# Shaping a minibinder against human Stonin-2

The starting design was an 81-residue minibinder that lay with one strand and one helix against human Stonin-2 (STON2). All structures and binding effects were computed with a model rather than measured.

Target sequence: EEEITVDVRDEFSGIVSKGDNQILQHHVLTRIHILSFLSGLAECRLGLNDILVKGNEIVLRQDIMPTTTTKWIKLHECRFHGCVDEDVFHNSRVILFNPLDACRFELMRFRTVFAEKTLPFTLRTATSVNGAEVEVQSWLRMSTGFSANRDPLTQVPCENVMIRYPVPSEWVKNFRRESVLGEKSLKAKVNRGASFGSTSVSGSEPVMRVTLGTAKYEHAFNSIVWRINRLPDKNSASGHPHCFFCHLELGSDREVPSRFANHVNVEFSMPTTSASKASVRSISVEDKTDVRKWVNYSAHYSYQVALGSIW

Starting binder: KTKTVELKVEGMDGPSKEAFRDAMKILYALSELPGVESVRVFIEDGTVYVIYDPSKTSPEEIIKAIEEAGFKAELVSVEEK

The two are predicted to dock like this:
Amino acid sequence: EEEITVDVRDEFSGIVSKGDNQILQHHVLTRIHILSFLSGLAECRLGLNDILVKGNEIVLRQDIMPTTTTKWIKLHECRFHGCVDEDVFHNSRVILFNPLDACRFELMRFRTVFAEKTLPFTLRTATSVNGAEVEVQSWLRMSTGFSANRDPLTQVPCENVMIRYPVPSEWVKNFRRESVLGEKSLKAKVNRGASFGSTSVSGSEPVMRVTLGTAKYEHAFNSIVWRINRLPDKNSASGHPHCFFCHLELGSDREVPSRFANHVNVEFSMPTTSASKASVRSISVEDKTDVRKWVNYSAHYSYQVALGSIW
Amino acid sequence: KTKTVELKVEGMDGPSKEAFRDAMKILYALSELPGVESVRVFIEDGTVYVIYDPSKTSPEEIIKAIEEAGFKAELVSVEEK
Repeated sequence: EEEITVDVRDEFSGIVSKGDNQILQHHVLTRIHILSFLSGLAECRLGLNDILVKGNEIVLRQDIMPTTTTKWIKLHECRFHGCVDEDVFHNSRVILFNPLDACRFELMRFRTVFAEKTLPFTLRTATSVNGAEVEVQSWLRMSTGFSANRDPLTQVPCENVMIRYPVPSEWVKNFRRESVLGEKSLKAKVNRGASFGSTSVSGSEPVMRVTLGTAKYEHAFNSIVWRINRLPDKNSASGHPHCFFCHLELGSDREVPSRFANHVNVEFSMPTTSASKASVRSISVEDKTDVRKWVNYSAHYSYQVALGSIW
Repeated sequence: KTKTVELKVEGMDGPSKEAFRDAMKILYALSELPGVESVRVFIEDGTVYVIYDPSKTSPEEIIKAIEEAGFKAELVSVEEK
């Protein structure tokens, strides 16, 4: 009947190295949203794994939330909804608030850091520009612990993976489009079990091939976009790469830049986990003992993979 | 290498502003004691768990700190971790 839901969403952004995708720089922005259905004037307290608390807590046993991590994190640049008593936070690191009833709202946000050493997968990309010809190849490999051989009940997937390869608008107007009875000129074919290059096409029509998901040019991003619904896939065995290939042939080398783009954009979500290990340790509702309490975690990743060290 | 001591503090018998204030006094007193790594106070019954470094402090010193803050505490148990 009475309940409160706390949604903790991490947003990872950053830049990773070309070959091994080491994190060169990054930020995590954590946003906490509340949705509550509480009678009367409900005064709530939220306890996070804030390192300034150092595990020093005053609780009721009924307020303790399931442990999701043993880590304590630094909270930087905290910003709060007007319903939060900021003086209490500064004095005790407890988030004291009176929630808006039946209205989902952002309680707070803060900056922190990525809690792991590696990302769920690596993306290696090779590019070449030779006259009016441009080739791009990528190999996506799951990191250790994210292969199809892991127990799927305990493995958190990467969902709605989007890899964007910037393509200048000048190149798009040089793509030849042939209508033969189908729609093939800007879409990748799935070529299961075949190596790259087995499906090359001469002329000005672009060729795109993937071993998983789809690839097509998307005007909204001015990019060729490789989309994968879920990783790991059933074919993501340890060490097995998922591949992307693109060959563009333009009508004139006068319109081709001397180099491809400086980076590739990677974006995906991970449900039921946090990138920072931000965790809700306690939820209290003053003067109430039968409140259902829910905490949900999710992470969204959006980062650049460098294509070259010198440009 | 750390141990956990469980203590019972008298006079805490439910959630109230007074119990919260008393728990804060206890937490502050213990945070000043070298060797104390974490403190969790359950205000419904006065149960206190303290994780500490036995080379720097002891249950006796922890109880003494609580008593100097104005509260009576009894040792319930000590566990190794």

The binder's second strand paired with a target strand, with binder Val39, Val41 and the adjoining loop residue Ile43 making backbone hydrogen bonds to target Glu57 and Val59. From the binder's first helix, Phe20, Ala23, Met24 and Leu27 gathered around target Ile58. Further along, binder Pro15 rested on target Leu60, while binder Glu44 and Asp45 formed salt bridges with target Arg61.

## Candidate 1: P15W+L27N+F42Y

Binding to the target under P15W+L27N+F42Y was predicted to be impaired. Binder Pro15 had touched target Leu60, binder Leu27 had covered target Asn56 and Ile58, and binder Phe42 had lain against target Val59 and Arg61. The candidate could not be placed reliably, so its new contacts were unknown. A polar asparagine may have suited the isoleucine poorly, but no change was tested alone. The starting design was kept.

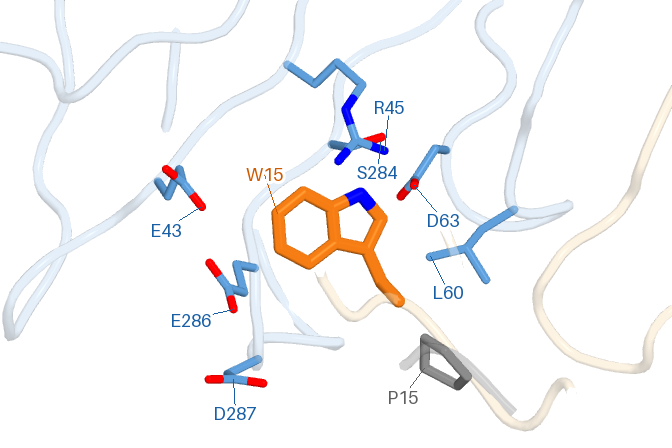
P15W is shown with the old side chain gray, the new one orange and target residues, including Leu60, Glu286 and Asp287, blue. In every panel, a dashed line is a polar contact in that particular model; the text counts only contacts that most of the models share.

## Candidate 2: F20W+L27M

Two changes were made to the binder's first helix: F20W+L27M. The predicted outcome for binding was a large improvement. Where binder Phe20 had met only target Ile58, tryptophan also reached target Arg45 and Ser284. Binder Met27 retained the leucine's contacts with target Asn56 and Ile58 and added target Glu57. Binder Lys17 also gained a backbone hydrogen bond to target Glu286.

The broad indole probably spanned more of the target's surface, while flexible methionine could settle along its strand, though their separate contributions were unresolved. This became the best design so far.

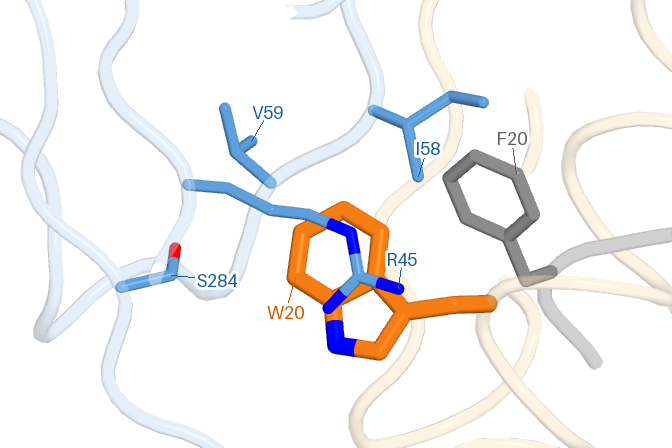
F20W is shown beside target Arg45, Ile58, Val59 and Ser284.

## Candidate 3: P15M+S31Q

For P15M+S31Q, the model indicated essentially unaltered binding. Binder Met15 leaned on target Leu60 as proline had, and binder Gln31 reached from the helix to target Asn56, where serine had made no lasting contact. Binder Lys17 exchanged its backbone hydrogen bond to target Glu286 for a salt bridge, and binder Val39 lost a backbone bond to target Gly55. Gains and losses may have cancelled, and neither change was kept.

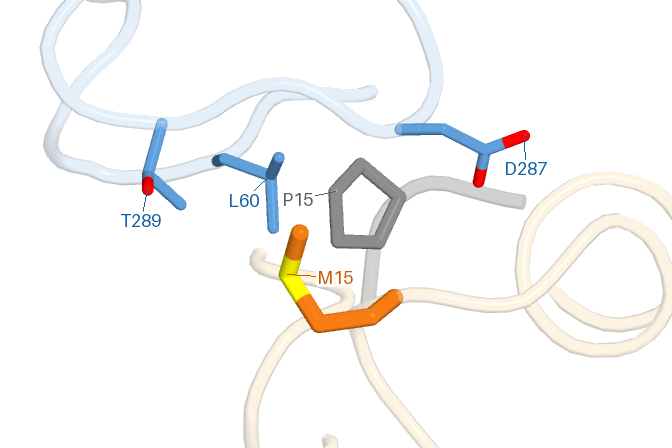
P15M is shown with target Leu60, Asp287 and Thr289.

## Candidate 4: P15W+K17D+F42D

Compared with the best design so far, P15W+K17D+F42D produced far looser predicted binding. No dependable pose emerged. Binder Lys17 had lain against target Glu286, which would probably repel an aspartate. The second aspartate removed the ring that had covered target Val59 and Arg61, and tryptophan added bulk to the binder loop beside target Leu60. Any of these could have contributed, and all were discarded.

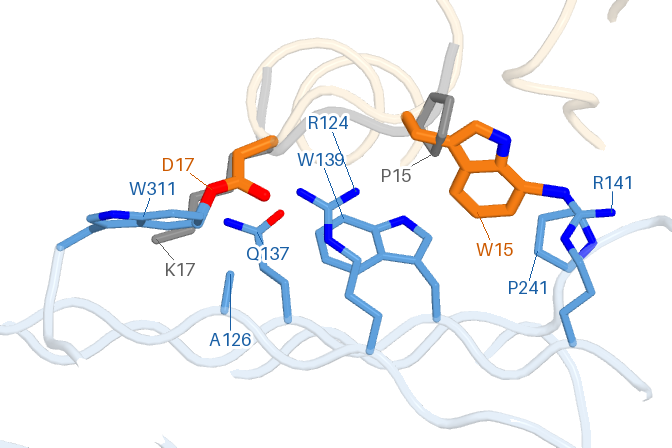
P15W and K17D are shown with the old binder laid onto the new pose, near target Arg124, Trp139 and Arg141.

## Candidate 5: K17R+S31Q+E37K

Under K17R+S31Q+E37K, predicted binding was roughly preserved. Binder Arg17 kept the backbone hydrogen bond to target Glu286 and added a salt bridge to target Glu43, while binder Gln31 gained a hydrogen bond to target Asn56. Binder position 37, on the second strand, only grazed target Asn56 with either charge. The new polar bonds may have done little more than replace bonds to water. The candidate was set aside.

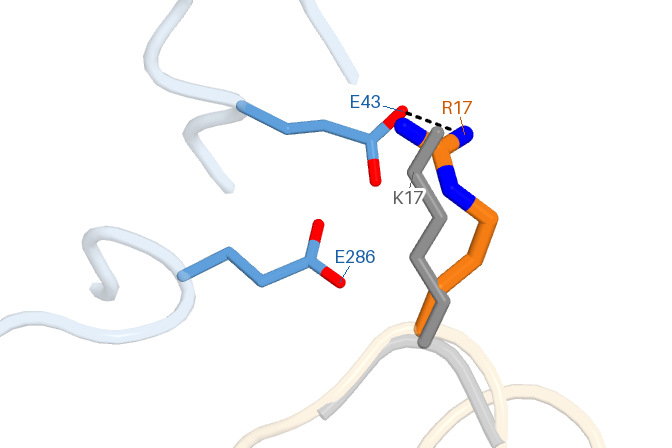
K17R is shown with target Glu43 and Glu286.

## Candidate 6: K17R+M24Y+Y28E+S31Q

The binder's first helix received K17R+M24Y+Y28E+S31Q. The computed outcome for binding was a slight improvement. Binder Arg17 formed a salt bridge with target Glu286 in place of the backbone hydrogen bond. Binder Tyr24 touched target Ile58, as methionine had, and extended to target Ser92. Binder Gln31 met target Asn56, while binder position 28 remained without a stable partner.

Because K17R and S31Q had brought no gain in candidate 5, the tyrosine's longer reach was a plausible but unproven explanation. All four changes were carried forward.

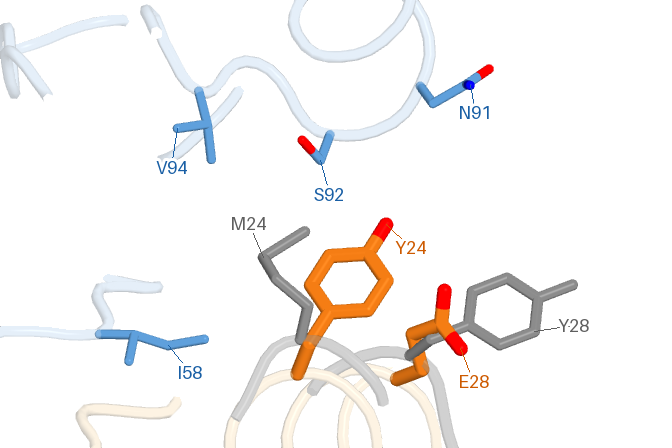
M24Y and Y28E are shown with target Ile58, Asn91, Ser92 and Val94.

## Candidate 7: E44W

The model's output for E44W was impaired binding. In the loop after the binder's second strand, Glu44 had held target Arg61 through both a salt bridge and a hydrogen bond to its backbone. Tryptophan gave these up for a hydrogen bond to target Gln62 and contact with target Thr289. The salt bridge between binder Arg40 and target Glu57 also disappeared. The new contacts apparently could not make up for a well-placed carboxylate, and the glutamate stayed.

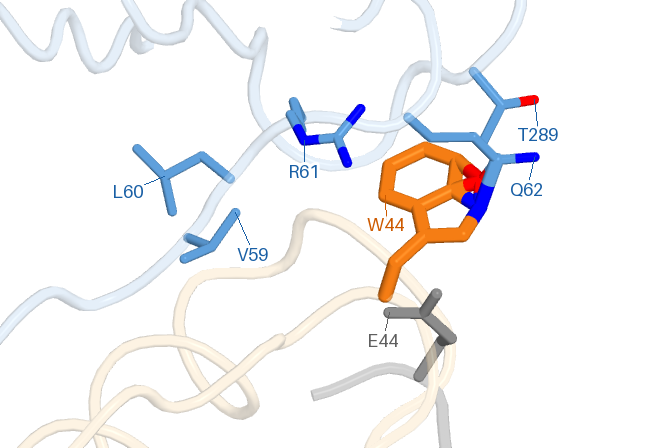
E44W is shown with target Leu60, Arg61, Gln62 and Thr289.

## Candidate 8: R21E+Y24M+E32K+E80T

Set against the best design so far, R21E+Y24M+E32K+E80T gave about equivalent predicted binding. Binder positions 21, 32 and 80 had no consistent contact with the target before or after. Restoring binder Met24 kept the contact with target Ile58 and lost that with target Ser92, which suggested that the latter was worth little in this setting. The changes were not adopted.

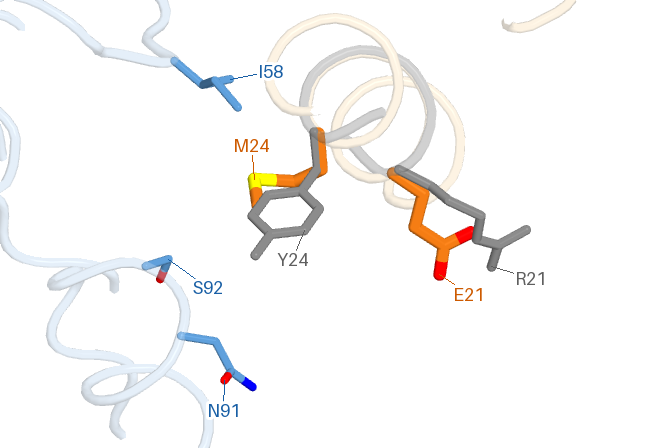
Y24M and R21E are shown with target Ile58, Asn91 and Ser92.

## Candidate 9: E37K

Binding under E37K was predicted to be largely preserved. Binder Glu37 had only brushed target Lys54 and Asn56, and lysine brushed the asparagine alone. The side chain probably lay too far toward the rim for its charge to matter much. The best design so far stood.

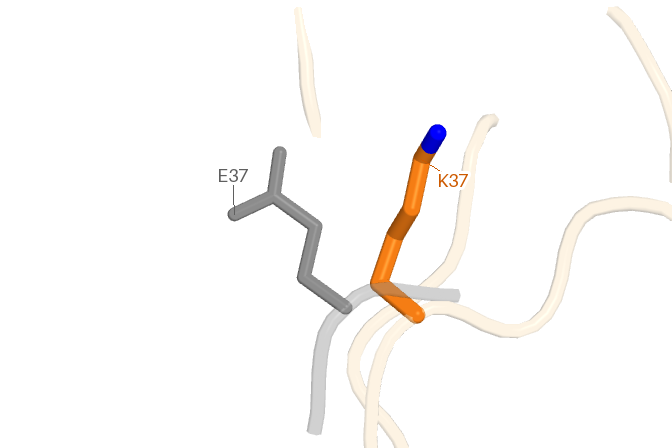
E37K is shown with no target residue close enough to be drawn.

## Candidate 10: K1E+S16T+E37K

The changes K1E+S16T+E37K were made to the binder. The modelled outcome for binding was a slight improvement. Unlike the serine before it, binder Thr16 lightly touched target Glu286 and Asp287. Its loop neighbour, binder Pro15, gained a backbone hydrogen bond with target Asp287 and contact with target Thr289. Binder position 1 stayed off the interface, and binder Lys37 remained marginal.

E37K alone had been neutral, so threonine may have helped seat the loop, although an effect of K1E could not be excluded. All three changes were kept.

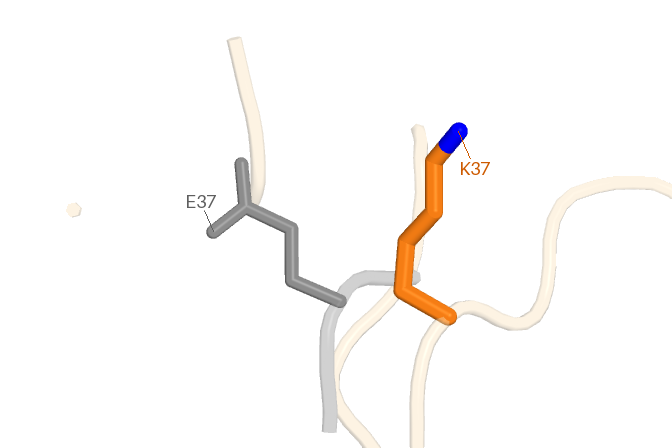
E37K is shown in this candidate, with no target residue within drawing distance.

## Candidate 11: W20L+R40Q

For W20L+R40Q, the model returned severely impaired binding. Binder Leu20 touched target Ile58 and Leu60 but lacked the tryptophan's contacts with target Arg45 and Ser284. Binder Gln40 made a hydrogen bond to target Glu57 where arginine had made a salt bridge. The whole binder shifted, and its Pro15 lost hold of target Leu60, Asp287 and Thr289. An anchoring role for the indole would fit both this result and candidate 2, but the lost charge could also have mattered. The candidate was dropped.

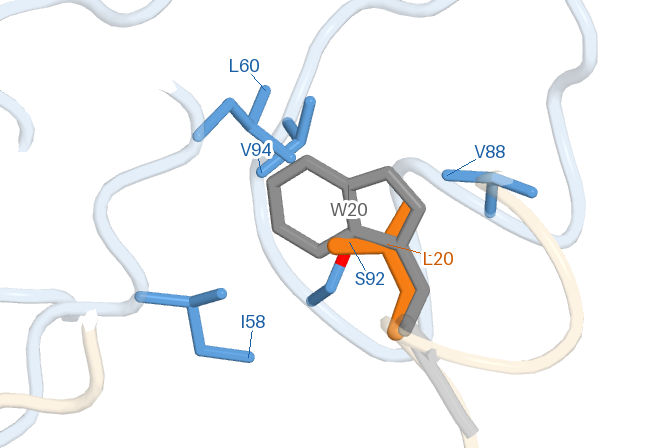
W20L is shown with the old binder laid onto the new pose, near target Ile58, Leu60 and Ser92.

## Candidate 12: E32K+I51K

Relative to the best design so far, E32K+I51K yielded much the same computed binding. Neither binder position, on the first helix and third strand respectively, engaged the target steadily with either side chain, which probably explained the result. A new hydrogen bond from binder Tyr24 to target Arg45 brought no evident net gain. Neither change was retained.

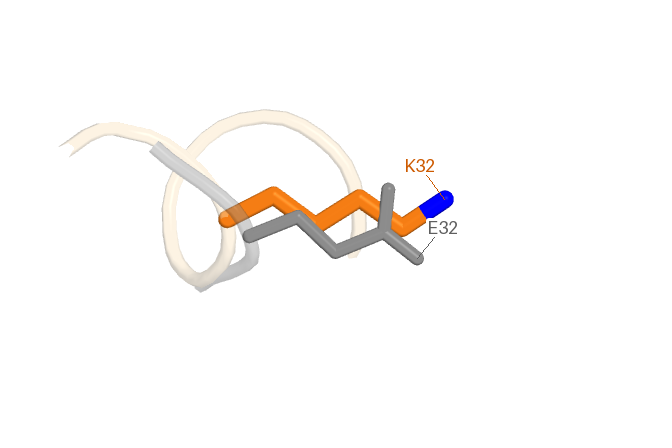
E32K is shown without target residues, none being near enough to draw.

## Candidate 13: P15R+V39Y+V41K

Binding under P15R+V39Y+V41K was predicted to be greatly impaired. Binder Val39 and Val41 had paired with the target strand, the latter also resting on target Ile58, and binder Pro15 had met target Leu60, Asp287 and Thr289. The model found no trustworthy placement for the candidate. Replacing two strand-favoring valines and putting a charge beside the isoleucine may have disrupted the pairing, although the loop change could have shared the blame. All three were rejected.

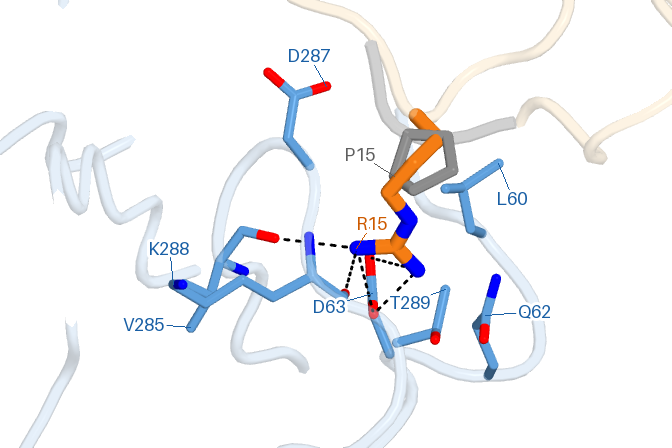
P15R is shown among target residues including Leu60, Asp63, Asp287 and Thr289.

## Candidate 14: E1K+Y24M+E32K

The binder was given E1K+Y24M+E32K. The predicted outcome for binding was a slight decline. Binder Tyr24 had touched target Ser92, and methionine touched both that residue and target Ile58. Binder positions 1 and 32 made no persistent contact in either form. The contacts did not explain the decline, and the changes were not kept.

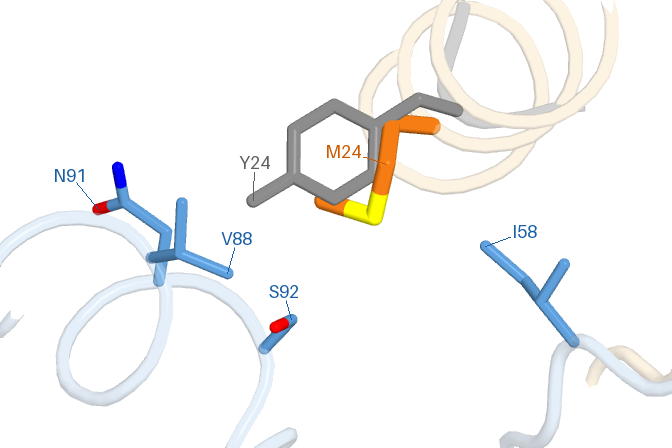
Y24M is shown with target Ile58, Val88, Asn91 and Ser92.

## The resulting design

Candidate 10 was the best overall, with predicted binding far better than that of the starting design. It carried K1E+S16T+K17R+F20W+M24Y+L27M+Y28E+S31Q+E37K.

Final binder: ETKTVELKVEGMDGPTREAWRDAYKIMEALQELPGVKSVRVFIEDGTVYVIYDPSKTSPEEIIKAIEEAGFKAELVSVEEK

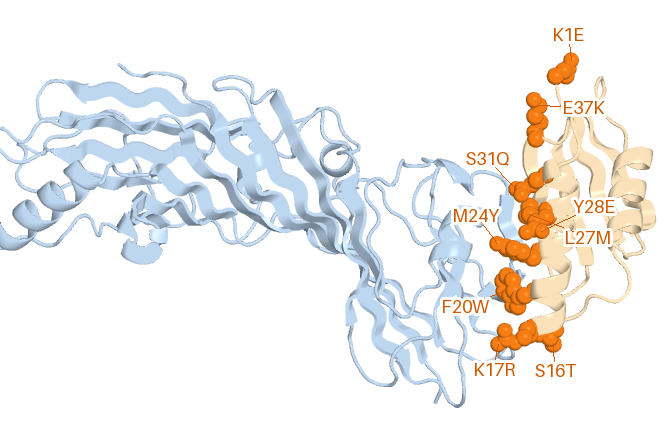
The final complex is shown with the target pale blue, the binder pale orange and side chains that differ from the start as orange spheres.

## What the target wants from a binder

The predictions favored a binder strand paired with target Gly55 to Val59, with valines at binder positions 39 and 41, Arg40 beside target Glu57, and Phe42 over target Val59. They also favored nonpolar cover for target Ile58, and the largest gain came when binder Trp20 and Met27 arrived together.

Around this core, the clearest preference was for glutamate at binder position 44, facing target Arg61. A basic residue at binder position 17 suited target Glu43 and Glu286, while binder Thr16 and Tyr24 accompanied only small, shared gains. Charge reversals at binder positions 32 and 37 appeared to matter little.

The predictions argued against trading binder Glu44 for a bulky aromatic, or shrinking binder Trp20 while neutralizing Arg40. They also disfavored combinations that put tryptophan or arginine at binder position 15 and polar or charged groups against target Ile58 and Val59.